Reshaping a minibinder against archaeal ribosomal protein eS24

Our starting design is a helical minibinder of 91 residues that rests its first two helices against eS24, a protein of the small ribosomal subunit, here from Archaea.

The target sequence: MVEVKIVNDYKNILIGRREINFEILHEKSSTPKREEVKEKIAAKFGVKPEQVYILSMKTKTNSWITVGVAHIYDSEERAKLILPKHIIARNAPKISREEKSES

The starting binder: NDKEIYQFIATLYGTFVLGIEDAKDDGEYSDEFLKDMAENMADKAMYLMPGVSPLRLLPFFKKVMAEAEDKELARRLEKLVDAYLKRKAAQ

The predicted pose of the binder on its target:
């Protein structure tokens, strides 16, 4: 069973984002995929998964606890303006990869 | 105002440090990666605050980095940001 617990929640009005520290307890199961975590966080905050960006996710050594940081932006355009390129790429939908292939 | 400039730069710095730490956990990161991150961070500061010259941004970066927890990373990033912003101001 995978449960996402919100440890800290800060709304940065200047940037237009929420800054979230979360924990995942995954008793004897593998670390959840970033896409699954995005969906669960989105549901907790009543937003679309596309608005959620996972910045880091690390399983503590010798534990079933994963800790992480996520941002929720008001829009995709705002996120692209602020986030490092590699974070955007890791959170990009598969459509972006398809576009590169077809060009 | 100066307070908003500081807050924007502090937010950018914190965001980029998280991205750098994530890359470290995936393995060794390179000097080239760190340079790209520093320049990308400075570019975003300029885009977010287009009315503020690159040279005016620099003292805010230095202040944020002086307050950073990871002093060695902060010194490396400061050197790279300083060189980049000065180059951009000369263009």
């Amino acid at each position: 069973m995978v449960e996402v617990k919100i440890v800290n929640d800060y709304k940065n009005i200047l940037i237009g984002r929420r800054e979230i520290n979360f924990e995942i307890l995954h008793e004897k199961s593998s670390t959840p995929k970033r896409e699954e975590v995005k969906e669960k966080i989105a549901a907790k905050f009543g937003v679309k998964p596309e608005q959620v960006y996972i910045l880091s996710m690390k399983t503590k050594t010798n534990s079933w606890i994963t800790v992480g940081v996520a941002h929720i932006y008001d829009s995709e355009e705002r996120a692209k303006l602020i986030l490092p390129k590699h974070i955007i790429a890791r959170n990009a939908p598969k459509i972006s990869r398809e576009e590169k292939s077809e060009s | 105002n100066d307070k908003e400039i500081y807050q924007f730069i502090a937010t950018l710095y914190g965001t980029f440090v998280l991205g750098i730490e994530d890359a470290k956990d995936d393995g060794e990161y390179s000097d080239e990666f760190l340079k790209d991150m520093a320049e990308n961070m400075a570019d975003k500061a300029m885009y977010l605050m287009p009315g503020v010259s690159p040279l005016r941004l620099l003292p805010f970066f230095k202040k944020v980095m002086a307050e950073a927890e990871d002093k060695e990373l902060a010194r490396r990033l400061e050197k790279l940001v300083d060189a980049y912003l000065k180059r951009k101001a000369a263009q």

The binder's first helix runs from the target's L14 and I15 loop, across a set of strands, to R34, K58 and R90. Its second helix follows the target stretch from K80 to H86. None of these binders has been made or tested, and all structures and binding effects are computed. Each round makes replacements in the best design so far, the baseline, and is compared with it.

How does N40E alter the interaction with the target? It is predicted to enhance it. N40, on the second helix, touches only the target's K85. Glutamate keeps that contact, reaches P84 and forms a hydrogen bond with the K85 backbone, while the binder's E28 gains a salt bridge to R90. The longer side chain probably covers this turn of the target better. N40E enters the baseline.

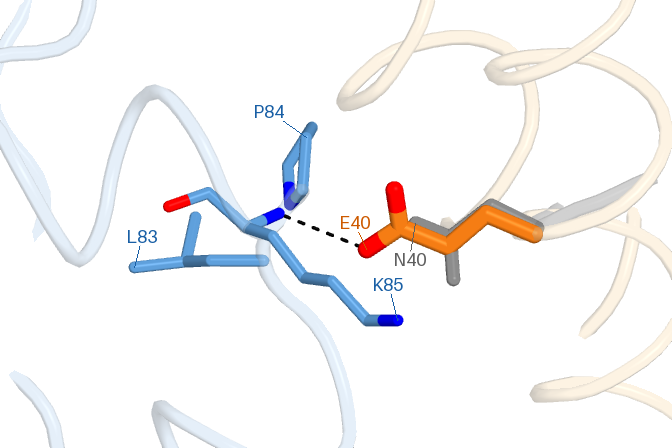
N40E beside the target's L83, P84 and K85, with the old side chain gray, the new one orange and target residues blue. The close-ups each come from a single predicted structure, whose polar contacts are dashed; the text goes by what most predictions agree on, which may be fewer bonds.

Would F16L with E28S bind any differently from the baseline? Yes, far more weakly, the prediction says. The ring of F16, on the first helix, lies against the target's P84, which leucine only grazes. In the binder's loop, serine gives up E28's salt bridge to R90. Either loss could matter, and neither replacement is kept.

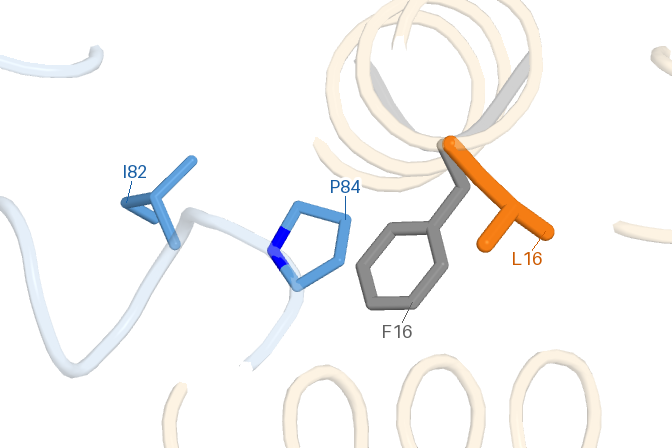
F16L with the target's I82 and P84.

Would D22M help or hurt? Neither, really, in the model. D22, on the first helix, forms salt bridges with the target's R34 and R90. Methionine trades them for packing against L55, I87 and R90, which may roughly make up for the lost charge. The baseline keeps D22.

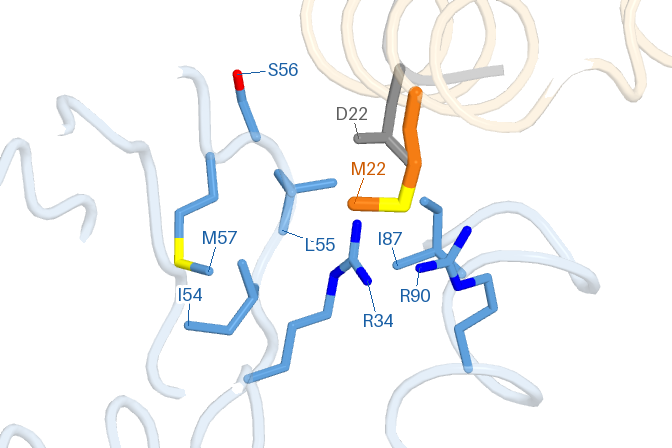
D22M among the target's R34, L55, I87 and R90.

Should we worry that L12D, L18F and F33M together might wreck binding? Yes, it is predicted to worsen sharply. In the baseline, these residues meet the target's I82, L55 and H86, respectively. The variant cannot be placed reliably on the target, so its contacts are unknown. Putting a charge against greasy I82 is a plausible problem, but all three changed at once, and all are dropped.

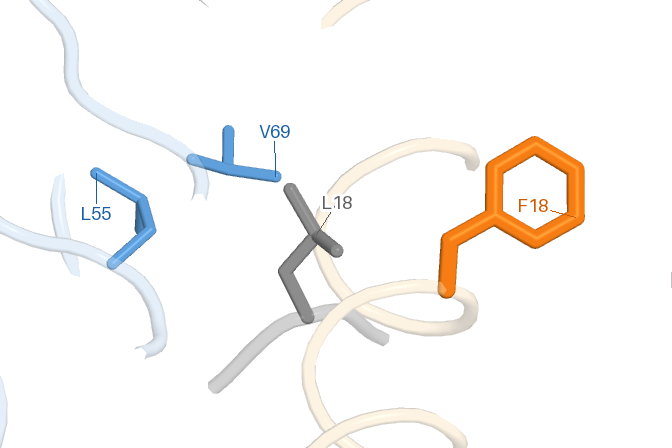
L18F near the target's L55 and V69, with the variant laid onto the earlier design's pose.

Do E4L and F8Y make this a weaker binder? No, a stronger one is predicted. Both sit early in the first helix. E4 has no lasting target contact, whereas leucine brushes the target's L14, and tyrosine covers L14 and I15 as phenylalanine did. The binder's T15 also reaches I82 and D25 pairs with K58, though Q7 loses L14. More nonpolar surface near the loop may help, but the credit belongs to the pair. Both join the baseline.

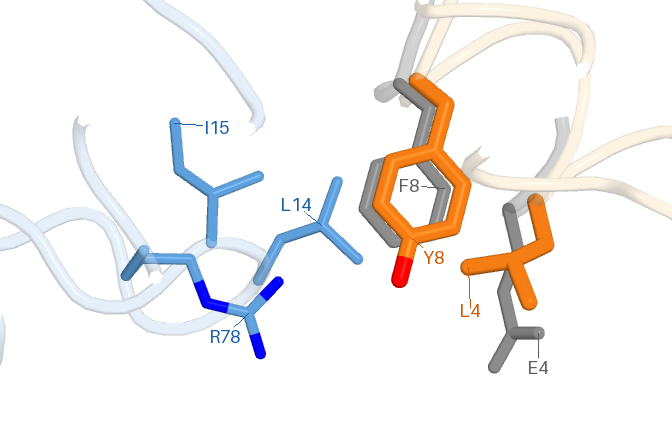
F8Y and E4L with the target's L14, I15 and R78.

Is the Y47Q variant predicted to bind more strongly? No, it appears comparable. Y47, on the second helix, leans on the target's L81, and glutamine keeps only a glancing contact. That suggests the ring contributes little here. Y47 stays.

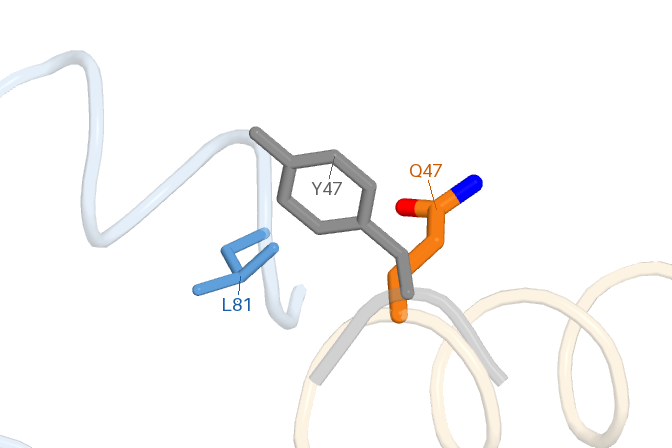
Y47Q beside the target's L81.

What do T11A, G14E and E21K, all on the first helix, do to the interaction? Together they are predicted to enhance it. Alanine touches the target's I15 as threonine did, and neither residue at position 21 holds a target contact. E14 lands near the like-charged target residue E19, where glycine touched nothing. Elsewhere, the binder's L4 and Q7 settle against L14, and D26 against R90.

The contacts at the replaced positions don't explain the gain. Alanine and glutamate generally favor helices more than threonine and glycine, so a steadier helix is one possibility. All three are carried forward.

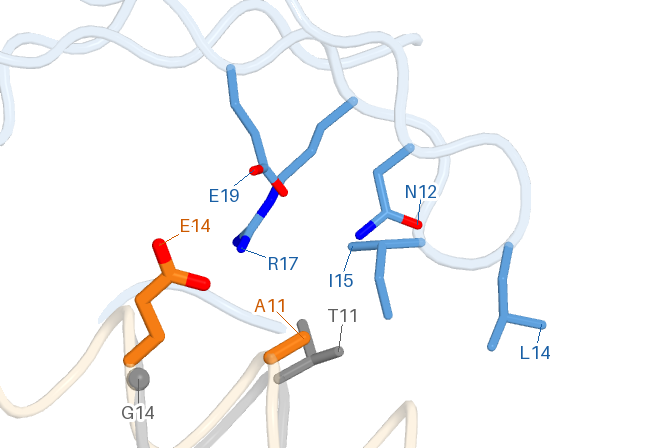
T11A and G14E with the target's L14, I15, R17 and E19.

Would Y8F, F16Y and L18M together change how well the baseline binds? Yes, the variant is expected to bind more weakly. Position 8 still meets the target's L14 and I15, position 16 still meets P84, and M18 adds V69 to the L55 contact. The losses come elsewhere: the binder's D26 stops packing against R90, E28 loses its salt bridge there, and M37 leaves P84. The fit may have shifted, with no single replacement clearly responsible. None is kept.

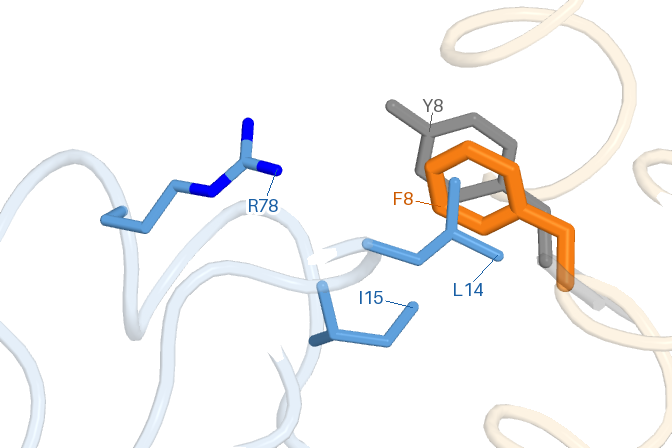
Y8F with the target's L14, I15 and R78.

Would A23F, F33H and K44A help or hurt? Hurt, and badly, according to the prediction. F23 makes fuller contact with the target's H86 than alanine did, but H33 loses its own hold on that residue. K44, on the second helix, forms hydrogen bonds to the backbone of K80 and L83 and lies against I82. Alanine cannot make those bonds and only skims L81 and I82.

The binder's L12, T15 and D22 also lose contacts. A lysine amine is well suited to the exposed carbonyls at the end of a helix, so K44A is a reasonable suspect, though it is not tried alone. The baseline stands.

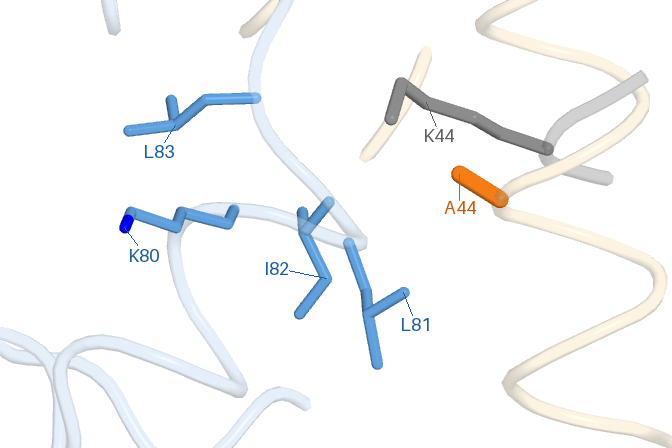
K44A with the target's K80, L81, I82 and L83.

Is D22Y a reason to worry about binding? Yes, it is predicted to worsen. Aspartate pairs with the target's R34 and R90 and touches I87. Tyrosine forms a hydrogen bond with R34 and spreads across L55, S56, I87 and R90, but the salt bridges are gone. Since methionine was tolerated, lost charge is unlikely to be the whole explanation, and the rigid ring may fit less well than a flexible chain. D22 stays.

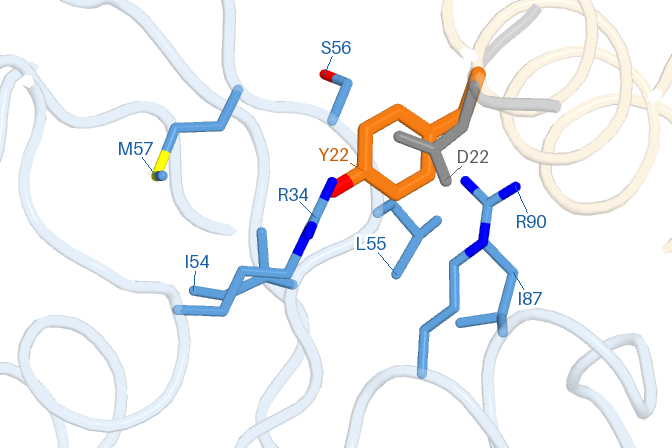
D22Y among the target's R34, L55, S56, I87 and R90.

Does K21D make this a weaker binder? No, predicted binding is about the same. K21 has no settled target partner, and aspartate only just reaches the target's K58. The binder's D26 and E28 lose some contact with R90 at no evident cost. Position 21 seems indifferent to charge, and the baseline keeps lysine.

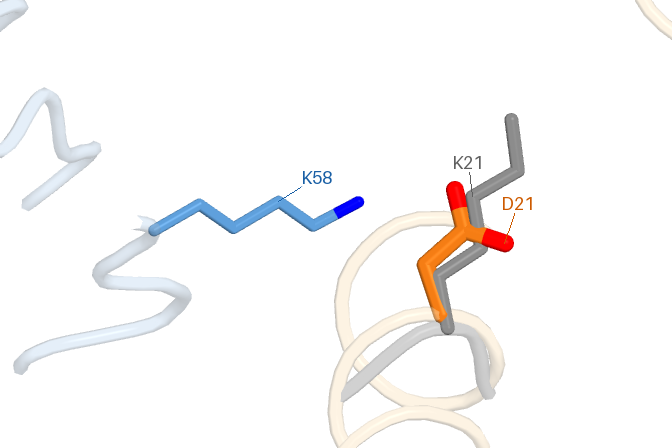
K21D near the target's K58.

Is the variant with F16M and D26N predicted to bind more strongly? No, it appears to bind more weakly. Methionine still touches the target's P84, but without a flat ring to lay against it. At the end of the first helix, N26 stays against R90 with a neutral hydrogen bond in place of aspartate's salt bridge. Either could account for the drop, and both are discarded.

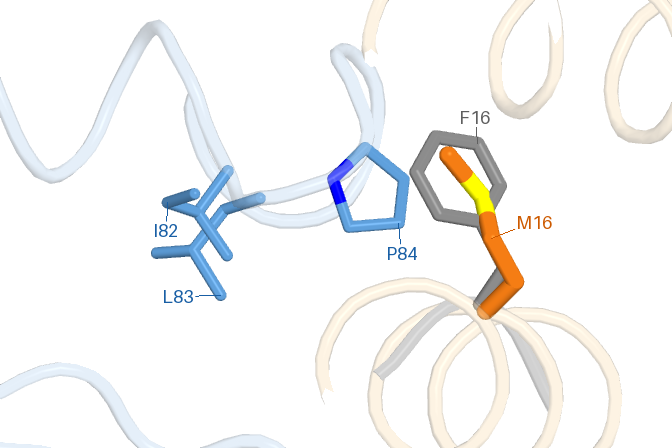
F16M with the target's I82, L83 and P84.

How do D22N, E28Q and L48S alter the interaction? They are predicted to diminish it greatly. The first two remove the charges that pair D22 with the target's R34 and R90, and E28 with R90. The third puts a small polar group where L48, on the second helix, covers L81 and I82. No dependable bound structure emerges, so we cannot say which loss matters most. None is carried forward.

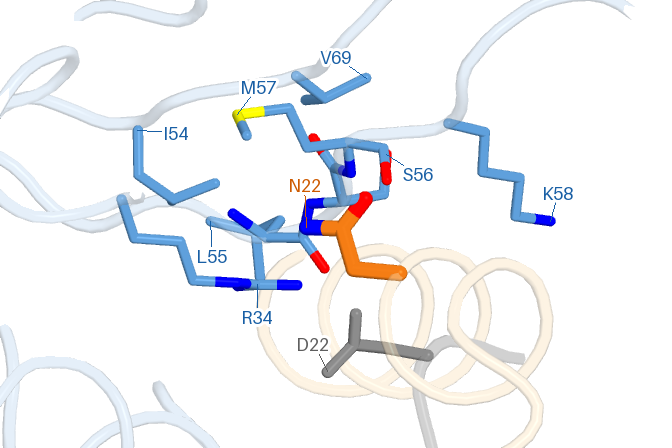
D22N near the target's R34, L55, S56 and K58, with the variant laid onto the earlier design's pose.

Would D22E bind any differently from the baseline? No, essentially no differently in the model. Glutamate preserves the salt bridges to the target's R34 and R90 and the contact with I87, although the binder's M37 slips off P84. The flexible arginines can probably accommodate either length of acid. D22 remains.

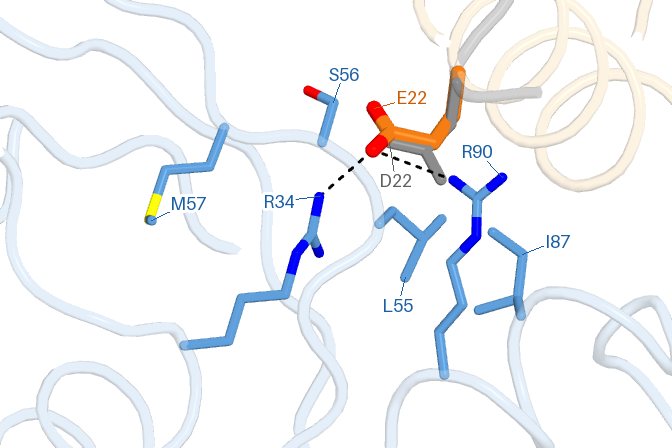
D22E with the target's R34, I87 and R90.

Would L4E with L48F help or hurt? The pair is predicted to hurt. Glutamate still touches the target's L14, but brings a charge to a nonpolar neighbor. F48 keeps leucine's contact with L81 and loses the one with I82. Meanwhile the binder's Y8 leaves L14 and forms a hydrogen bond with the L81 backbone. Poorer packing at either site could explain the result, and both leucines stay.

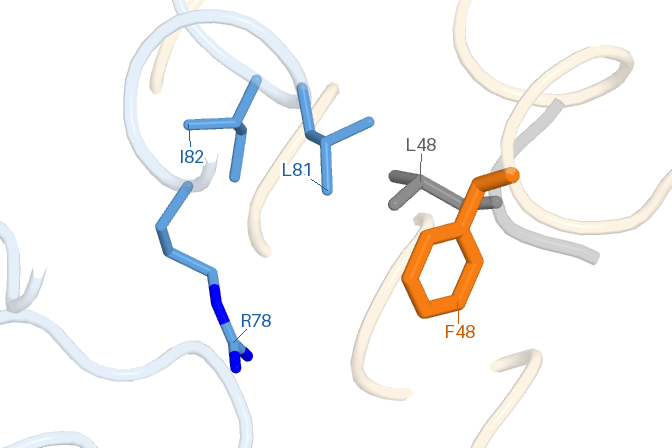
L48F with the target's R78, L81 and I82.

Should we be worried about F16V? Yes, predicted binding falls steeply. Phenylalanine lies against the target's P84, which the short valine hardly reaches. The binder's E14 gains a salt bridge to R17, and E28 loses one to R90. This replacement comes alone, so it points directly to position 16. Aromatic rings stack well on proline, and valine also suits a helix less well. F16 is retained.

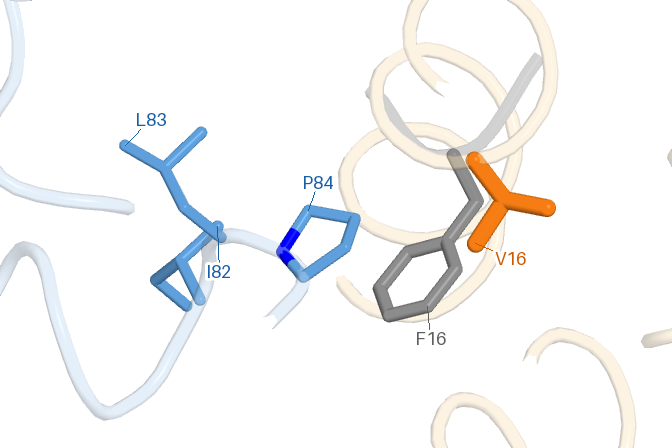
F16V with the target's I82, L83 and P84.

Does E40M make this a weaker binder? No, binding is computed to be about unchanged. Methionine keeps glutamate's contacts with the target's P84 and K85 but not the backbone hydrogen bond, and the binder's D26 and E28 lose their salt bridges to R90. This suggests that the earlier gain at position 40 owes more to reach than to charge or hydrogen bonding. E40 stays.

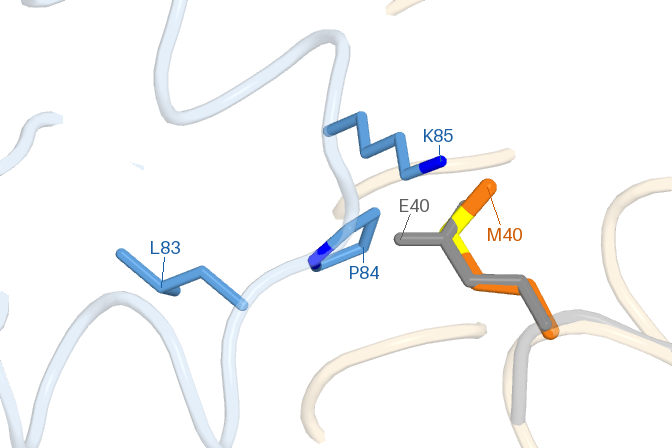
E40M beside the target's L83, P84 and K85.

The best design overall carries E4L, F8Y, T11A, G14E, E21K and N40E. It is predicted to bind far better than the start, with a confidently modelled interface.

Its sequence: NDKLIYQYIAALYETFVLGIKDAKDDGEYSDEFLKDMAEEMADKAMYLMPGVSPLRLLPFFKKVMAEAEDKELARRLEKLVDAYLKRKAAQ

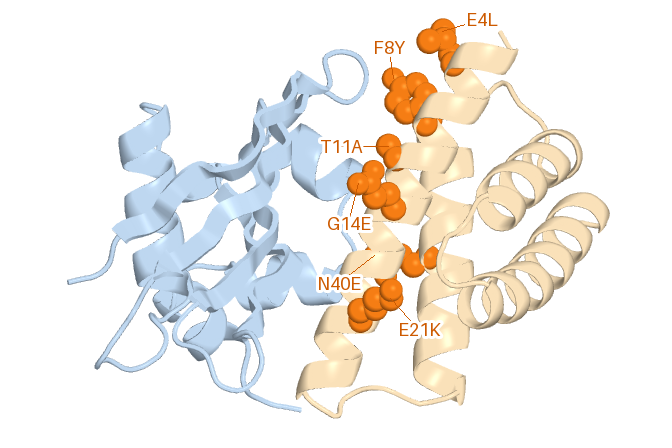
The final complex, with the target pale blue, the binder pale orange and side chains that differ from the start shown as orange spheres.

So what does eS24 want from a binder? The predictions favor close cover of the target's K80 to H86 stretch. The clearest cases are phenylalanine at binder position 16, against P84, and a long side chain such as glutamate or methionine at 40. They also favor keeping L12 and L48 against I82, F33 against H86, and K44 bonded to the target backbone, although these were changed only in combination. Along the first helix, L4 with Y8 is favored at the target's L14 and I15 loop, as is the group A11, E14 and K21.

Near the target's R34 and R90, binder position 22 accepts aspartate, glutamate or methionine. D26 and E28 complement R90, but their salt bridges can lapse without a predicted penalty, and positions 21 and 47 tolerate the replacements tried. The predictions argue against valine at 16, tyrosine at 22 and, less certainly, polar or charged side chains where leucines now meet the target's L81 and I82.